Q: The target is a DUF6968 domain-containing protein from bacteria, and the binder is a nanobody, each numbered sequentially along the chain shown.
Target sequence: MSKLAPIPTDFTSIVASREFEIIQSGVLNKLIVQVGMPIQDVETVDGYDWRCPVRIIDGDTIRERRACGVDSFQALHLAMQLIQDEVNQIAAEEGSHVNLFS
Starting binder, the first baseline: QVQLQESGGGLVQPGGSLRLSCAASGRTSGTLTSSWFRQAPGKEREFVAVAHYLSARTFYADSVQGRFTVSRDDAKNTVYLQMNSLKPEDTAVYYCAIKLRISDSRSRLYWGQGTQVTVSA

Modelled complex:
Amino acid sequence: MSKLAPIPTDFTSIVASREFEIIQSGVLNKLIVQVGMPIQDVETVDGYDWRCPVRIIDGDTIRERRACGVDSFQALHLAMQLIQDEVNQIAAEEGSHVNLFS
Amino acid sequence: QVQLQESGGGLVQPGGSLRLSCAASGRTSGTLTSSWFRQAPGKEREFVAVAHYLSARTFYADSVQGRFTVSRDDAKNTVYLQMNSLKPEDTAVYYCAIKLRISDSRSRLYWGQGTQVTVSA
């Protein structure tokens, strides 16, 4: 089988944004998580799937990720789920707390 | 189905370094964390290090903090453990683990078969 193109990570327009406060060993940091407009550009054997861009801003670093789905709804749902999982996993680490920041 | 294969273990003198690799094959979409655990003879398996997928934040057991570094190459579906300043106390079988989201409310932890690290004086 021919190798499929790598799944893009570049961000689109912002759909939603949420700020979290992470306290780790007494040190406070902000984590900003942004969800981008889903886009159908994930090459597959039979066509194209959807991805939902996710941008992570952690201090001076910016990381671009994505979740993939068979339609825009699934891609968005999986992106939101991965975000919640990330904060829950961090909050479970010994000496860490995560709060929704207002 | 996900299969994990550790490599890079071996015999090393105190003060030496090793780099462990854990290659994941199969479906890895929905990765939440990639982590390392170890088990010495007669002891319970203990946490060593974890990398969180979205933020790339890392956490370490106190006993390895400053000496071990976990990292991830997403393109190769591979997680690494760089072990520096090794001590006899680090002798153990090292296990890779990946936590994946498998449904709306459930995740599952998948384990490799382990690689032996021996630090002998």
What do the comparisons rest on?

A: On computation alone: the structures are modelled, and each variant's change in binding is read from how a structure prediction model scores its interface, not from an experiment.

Q: The first step is L54G, in CDR2. The binder's L54 packs on the target's I56, R65, L82, I83 and E86, and its backbone hydrogen-bonds to E86. Does the mutation favour binding or disfavour it?

A: It is predicted to disfavour it, strongly, so the baseline stands. The model gives no trustworthy placement for G54. Glycine has no side chain to fill the space leucine occupied among I56, L82 and I83, which probably explains much of the loss.

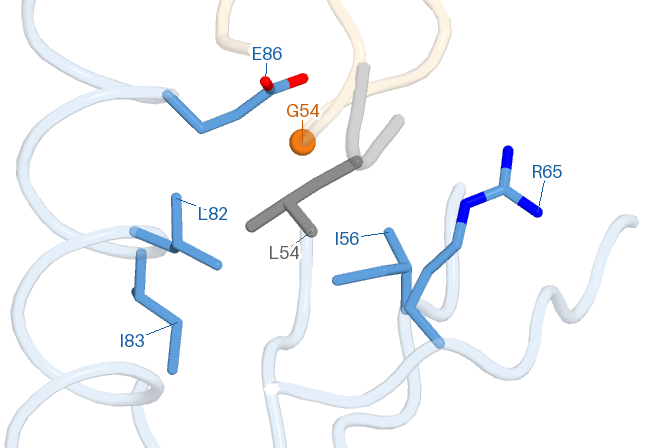
L54G, with the old side chain in gray, the new residue in orange and the target's I56, R65, L82, I83 and E86 in blue. Only one of the repeated predictions is pictured each time, with dashes for its possible hydrogen bonds; the text follows the consensus of the predictions, so the two can differ.

Q: The next step combines L32V in CDR1, F59S in CDR2 and D104P in CDR3. L32 packs on the target's D85; F59 packs on Q24, E93 and S96; D104 hydrogen-bonds to H77 and Q81, with a backbone bond to Q81 as well. Would the trio tighten or loosen the grip on the target?

A: Loosen it, by a wide margin, in the prediction. The baseline is unchanged, and none of the three new residues is placed reliably. Proline cannot offer the charged, hydrogen-bonding side chain of aspartate, and serine lacks phenylalanine's ring, but the step cannot say which change matters most.

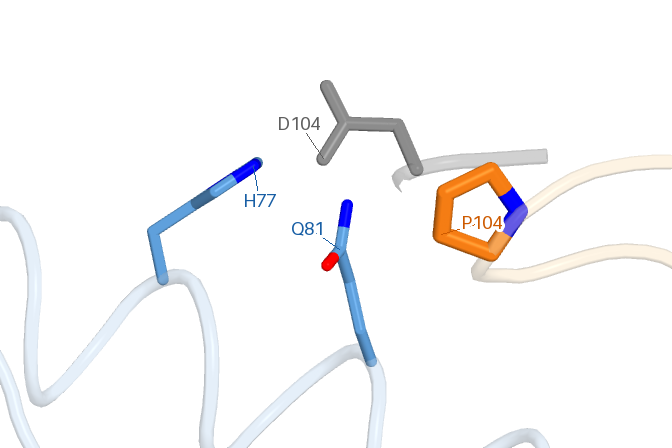
D104P in close-up, with the target's H77 and Q81.

Q: Now V50K, in CDR2. V50 makes only marginal contact with the target's E93. Does the mutation undermine what the baseline already does well?

A: No, it is predicted to keep pace, and the baseline stays as it was. K50 forms a salt bridge with E93, as opposite charges can. H52 also gains a hydrogen bond to E86, and Y53 one to R66, but the backbones of L54 and S55 lose theirs to E86. The gains and losses may roughly cancel.

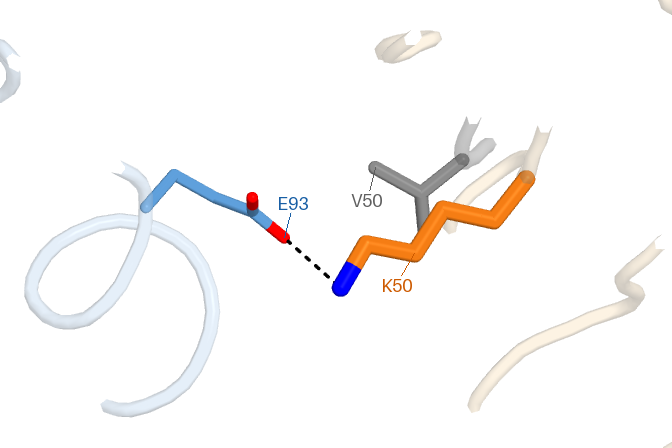
V50K in close-up, with the target's E93.

Q: Take S55K, also in CDR2. S55 hydrogen-bonds to the target's E86 through its side chain, and its backbone bonds to R63 and E86. Is the variant a stronger binder?

A: No, it is predicted to be a much weaker one, and it is not carried forward. The modelled contacts of K55 are too uncertain to read. Lysine's charge might seem to suit E86, but it is far larger than serine, and the likeliest problem is a lack of room.

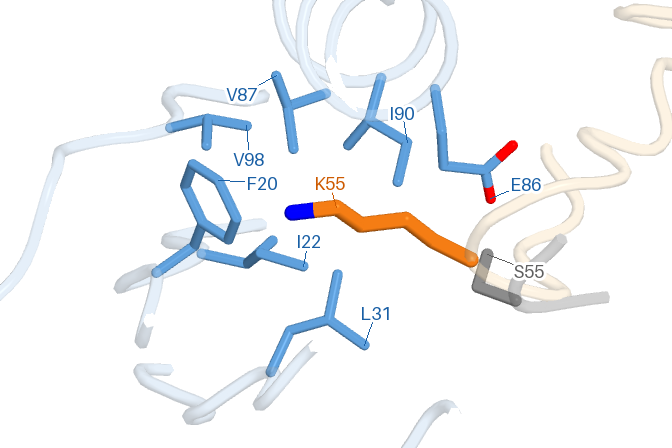
S55K, laid onto the earlier design's pose, with the target's F20, I22, L31, E86, V87, I90 and V98.

Q: Another three-part step joins V50K, R57N and F59L, all in CDR2. V50 hardly meets E93. R57 packs on the target's I22, hydrogen-bonds to Q24 and forms a salt bridge with D58. F59 packs on Q24, E93 and S96. How should this variant be ranked against the baseline?

A: Far below it, by prediction, so the baseline remains. No dependable contacts are modelled at the three positions. V50K alone was roughly neutral, so suspicion falls on the other two: asparagine has no positive charge to pair with D58, and leucine has no aromatic ring. Their shares remain unseparated.

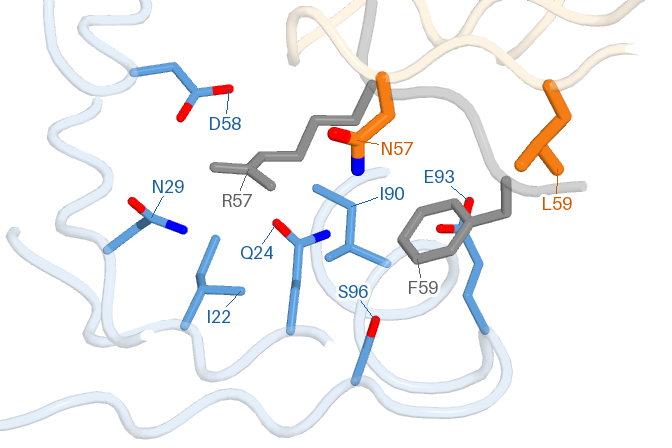
R57N and F59L in close-up, with the target's I22, Q24, N29, D58, I90, E93 and S96.

Q: Next come G30S in CDR1 with S103V and D104E in CDR3. G30 just grazes the target's L82 and S103 just grazes Q81, while D104 hydrogen-bonds to H77 and Q81. Does the combination favour binding or disfavour it?

A: Disfavour it, heavily, according to the model, and the baseline is kept. The binder shifts on the target, and none of the three new residues holds a lasting contact. H52 loses its packing on Q89, and S55 its hydrogen bonds to E86. Glutamate keeps aspartate's charge but is longer, which may upset the fit, though the other two mutations could contribute.

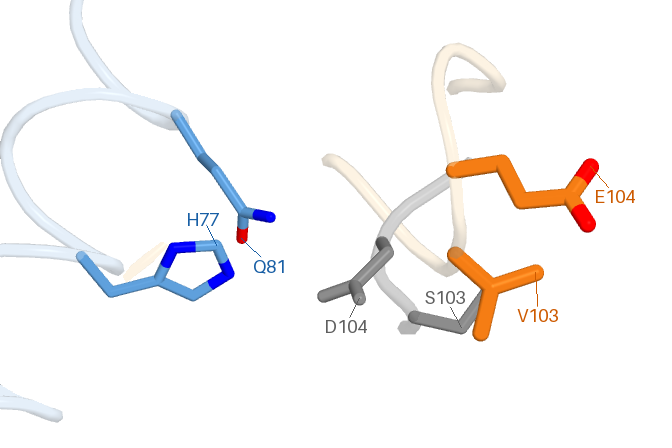
D104E and S103V in close-up, with the target's H77 and Q81.

Q: Back to CDR2 for L54V, a milder change to the leucine that packs on the target's I56, R65, L82, I83 and E86. Would it tighten or loosen the grip?

A: Loosen it, and the predicted drop is large, so leucine stays in the baseline. V54 still packs on I56, L82 and E86 and keeps its backbone hydrogen bond to E86, but contact with R65 and I83 is gone. S55, R57 and F59 pick up packing on L31, N29 and I90, without making up for it. Valine is greasy too, so its smaller size is the likely weakness.

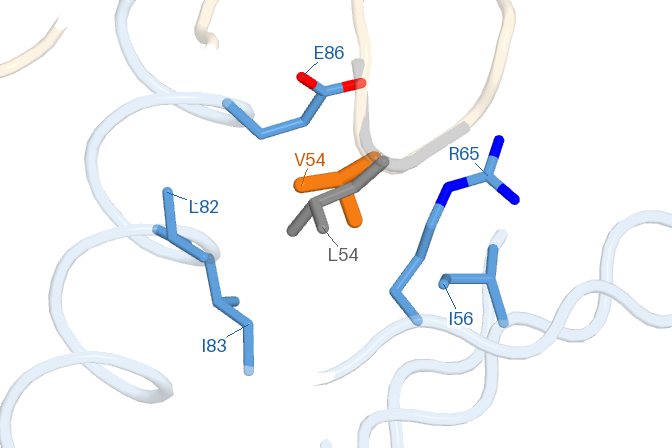
L54V in close-up, with the target's I56, R65, L82, I83 and E86.

Q: Consider R57S by itself. R57 packs on the target's I22, hydrogen-bonds to Q24 and pairs with D58 in a salt bridge. Does the mutation undermine what the baseline does well?

A: Yes, it is predicted to undermine it badly, and the baseline does not move. S57 has no confidently modelled contacts. Serine is short and uncharged, so it cannot replace the salt bridge to D58. Here the change stands alone, so the loss belongs to position 57.

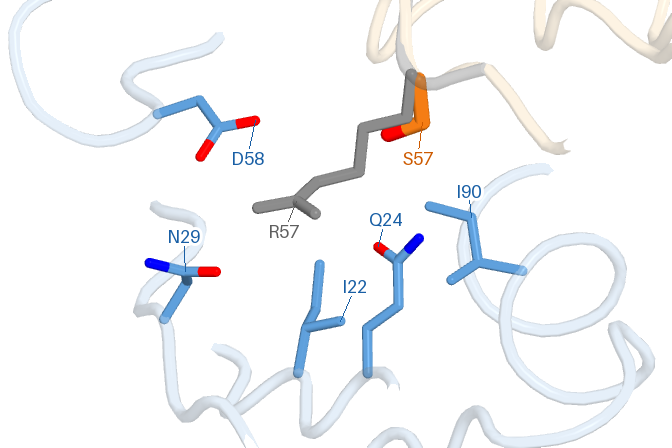
R57S, laid onto the earlier design's pose, with the target's I22, Q24, N29, D58 and I90.

Q: Position 54 again, this time with a larger residue: L54Y, replacing the leucine packed among I56, R65, L82, I83 and E86. Is the variant a stronger binder?

A: No, the prediction makes it a far weaker one, and L54 is retained. The model cannot settle on a position for Y54. Tyrosine is bulkier than leucine and carries a polar hydroxyl, so it probably fits this greasy site poorly.

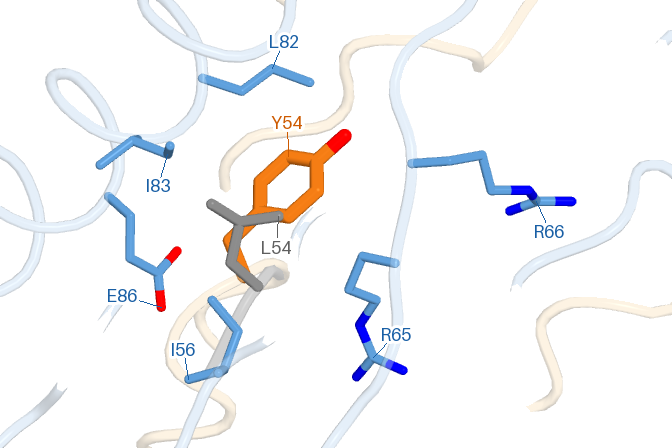
L54Y, laid onto the earlier design's pose, with the target's I56, R65, R66, L82, I83 and E86.

Q: Now G30D in CDR1 together with Y53W and F59I in CDR2. G30 only brushes L82. Y53 packs on the target's R65 and bonds to it through its backbone, and F59 packs on Q24, E93 and S96. Where does the variant rank against the baseline?

A: Well below it, in the model's estimate, so none of the three is kept. Their contacts cannot be read with any confidence. Isoleucine is greasy but not aromatic, which may count against it at 59, yet the larger tryptophan or the new charge at 30 could be just as much to blame.

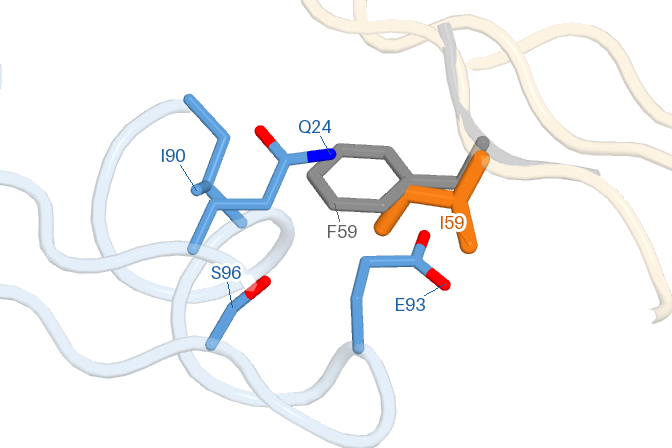
F59I, laid onto the earlier design's pose, with the target's Q24, I90, E93 and S96.

Q: The following step is H52L, in CDR2. H52 packs on the target's Q89, I90 and E93 and hydrogen-bonds to E93. Does the mutation favour binding or disfavour it?

A: Neither, it seems: the predicted binding is about the same, and H52 stays in the baseline. L52 packs on E86, Q89 and I90. It cannot make histidine's hydrogen bond, and D104 also loses its side-chain bonds to H77 and Q81, but L32, R57 and R101 gain packing on L82, I90 and L78. Added greasy contact may offset the lost polar ones.

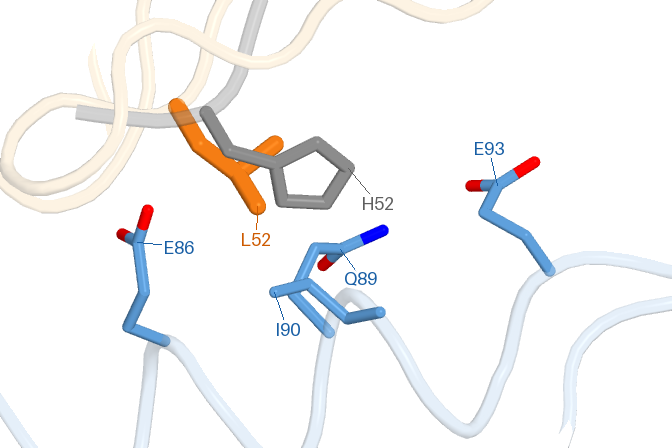
H52L in close-up, with the target's E86, Q89, I90 and E93.

Q: What about L32R, in CDR1, where L32 packs on the target's D85? Would it tighten or loosen the grip?

A: Loosen it, severely, by prediction, and the baseline is untouched. R32 has no reliable placement. An arginine beside D85 looks attractive on charge alone, so the contacts do not fully explain the result. Losing a compact, greasy side chain is one plausible cause.

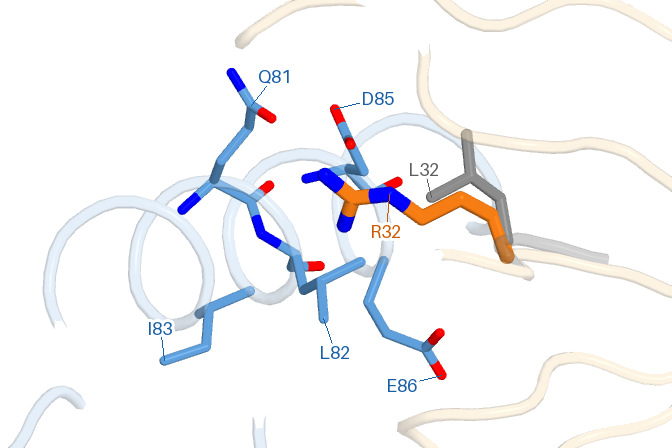
L32R, laid onto the earlier design's pose, with the target's Q81, L82, I83, D85 and E86.

Q: Y53F and F59Y in CDR2 are now joined by R101I in CDR3. Y53 packs on and backbone-bonds to R65; F59 packs on Q24, E93 and S96; R101 packs on Q81 and forms a salt bridge with D85. Does the trio undermine what the baseline does well?

A: No, it is predicted to build on it, and all three mutations enter the new baseline. I101 gives up the salt bridge but packs on L78, Q81 and L82. F53 still packs on R65, and its backbone now bonds to both R65 and E86. Y59 packs on E93 alone. Isoleucine's greasy contact with the two leucines is a likely help, though the three effects are not separated.

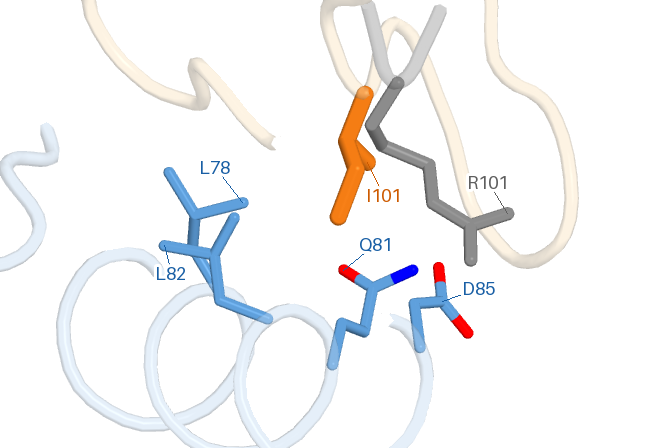
R101I in close-up, with the target's L78, Q81, L82 and D85.

Q: From that baseline, try Y59L, where Y59 packs on the target's E93. Is the variant a stronger binder?

A: No, much weaker, the model predicts, and Y59 remains. L59 shows no contacts worth trusting. As a single change, it suggests that leucine's bulk cannot stand in for an aromatic ring here.

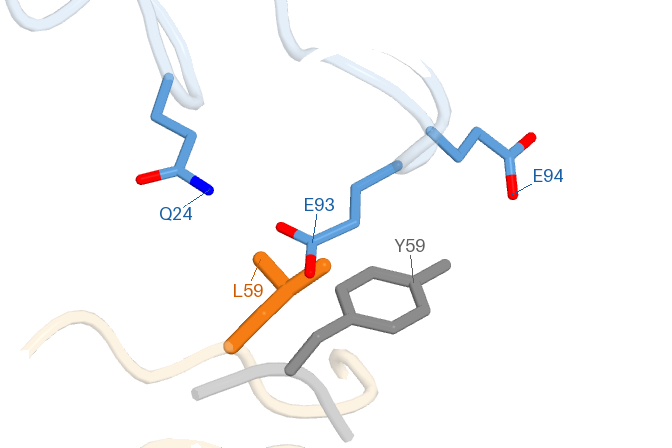
Y59L in close-up, with the target's Q24, E93 and E94.

Q: Next is S55T. S55 hydrogen-bonds to E86 by side chain and backbone, and to R63 by backbone. How should the variant be ranked against the baseline?

A: Above it, in the prediction, so T55 joins the baseline. T55 keeps all those hydrogen bonds and adds packing on the target's L31 and E86, while T58's backbone gains a bond to Q24. Threonine retains serine's hydroxyl and adds a methyl group, which probably supplies the extra packing.

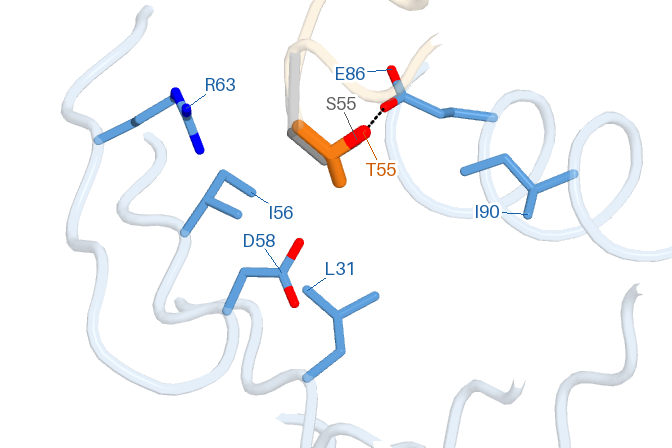
S55T in close-up, with the target's L31, I56, D58, R63, E86 and I90.

Q: And T55G, at the same position? T55 packs on L31 and E86, with hydrogen bonds to E86 and, through its backbone, to R63. Does the mutation favour binding or disfavour it?

A: Disfavour it, by a large predicted margin, so T55 stays. The model is unsure where G55 sits. Glycine has neither the hydroxyl that bonds to E86 nor the methyl that packs on L31, a likely source of the loss.

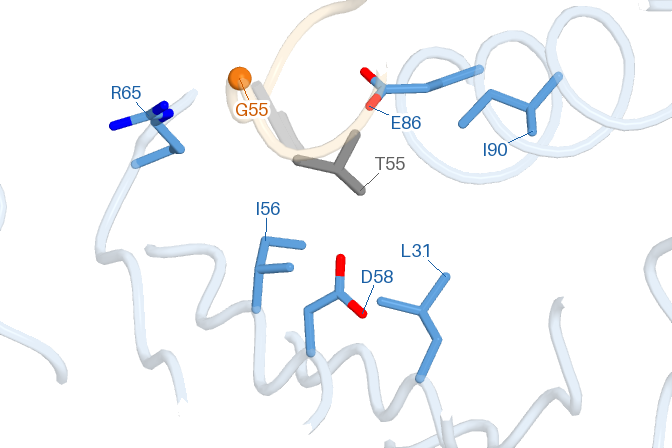
T55G, laid onto the earlier design's pose, with the target's L31, I56, D58, R65, E86 and I90.

Q: Consider G30N in CDR1 with L54E and T55S in CDR2. G30 lightly touches L78 and L82. L54 packs on I56, R65, L82, I83 and E86, and its backbone bonds to R65 and E86. T55 has the contacts just described. Would the combination tighten or loosen the grip?

A: Loosen it, greatly, in the model's view, and the baseline is retained. No contact at the three positions can be read securely. Glutamate puts a negative charge among greasy residues and near the target's own E86, so L54E is a reasonable suspect, but the step does not isolate it.

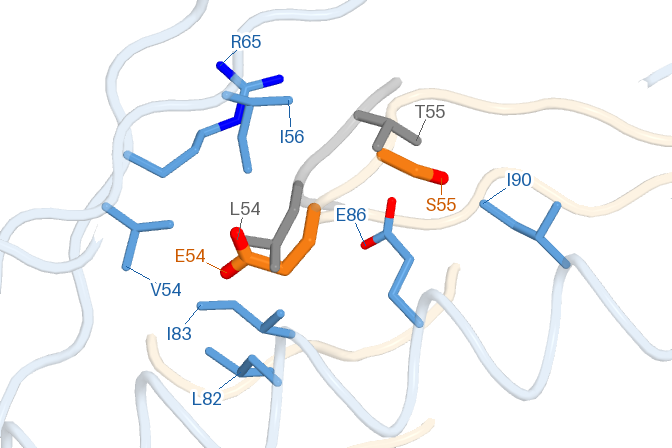
L54E and T55S, laid onto the earlier design's pose, with the target's V54, I56, R65, L82, I83, E86 and I90.

Q: Which design ends up best?

A: The one carrying Y53F, S55T, F59Y and R101I, predicted to bind better than the starting binder.
Final sequence: QVQLQESGGGLVQPGGSLRLSCAASGRTSGTLTSSWFRQAPGKEREFVAVAHFLTARTYYADSVQGRFTVSRDDAKNTVYLQMNSLKPEDTAVYYCAIKLIISDSRSRLYWGQGTQVTVSA

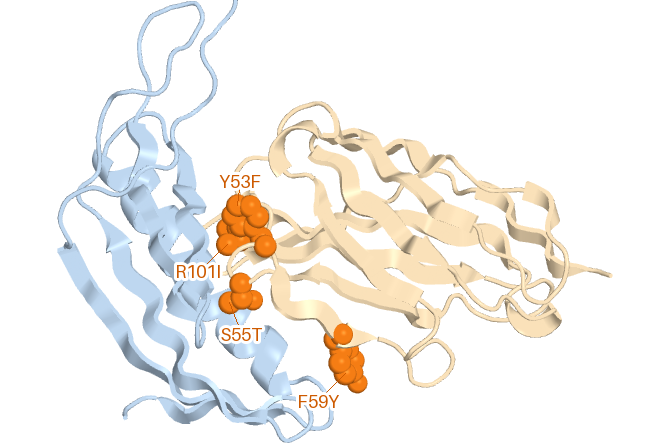
The whole final complex, with the target in pale blue, the binder in pale orange and the side chains that differ from the start as orange spheres.

Q: What does this target want from a binder?

A: The predictions favor a CDR2 that keeps leucine at 54, against I56, L82 and I83; glycine, valine and tyrosine each fared far worse there. Position 55 wants a small side chain with a hydroxyl for E86, threonine ahead of serine, and neither lysine nor glycine. Position 57 wants arginine, for D58 and Q24. Position 59 appears to want an aromatic ring: leucine failed alone, and serine and isoleucine failed in combinations.

Around CDR2, leucine at 32 is favored over arginine, with valine tested only in company. Isoleucine at 101 and phenylalanine at 53 belong to a successful trio, so their separate worth is unknown. D104 is best left alone, though its replacements were never tried singly, and the same caution covers G30. Positions 50 and 52 look more tolerant, since V50K and H52L each changed little. Above all, the predictions advise against trading a well-packed side chain for a charge just because an opposite charge lies nearby: S55K and L32R both lost heavily.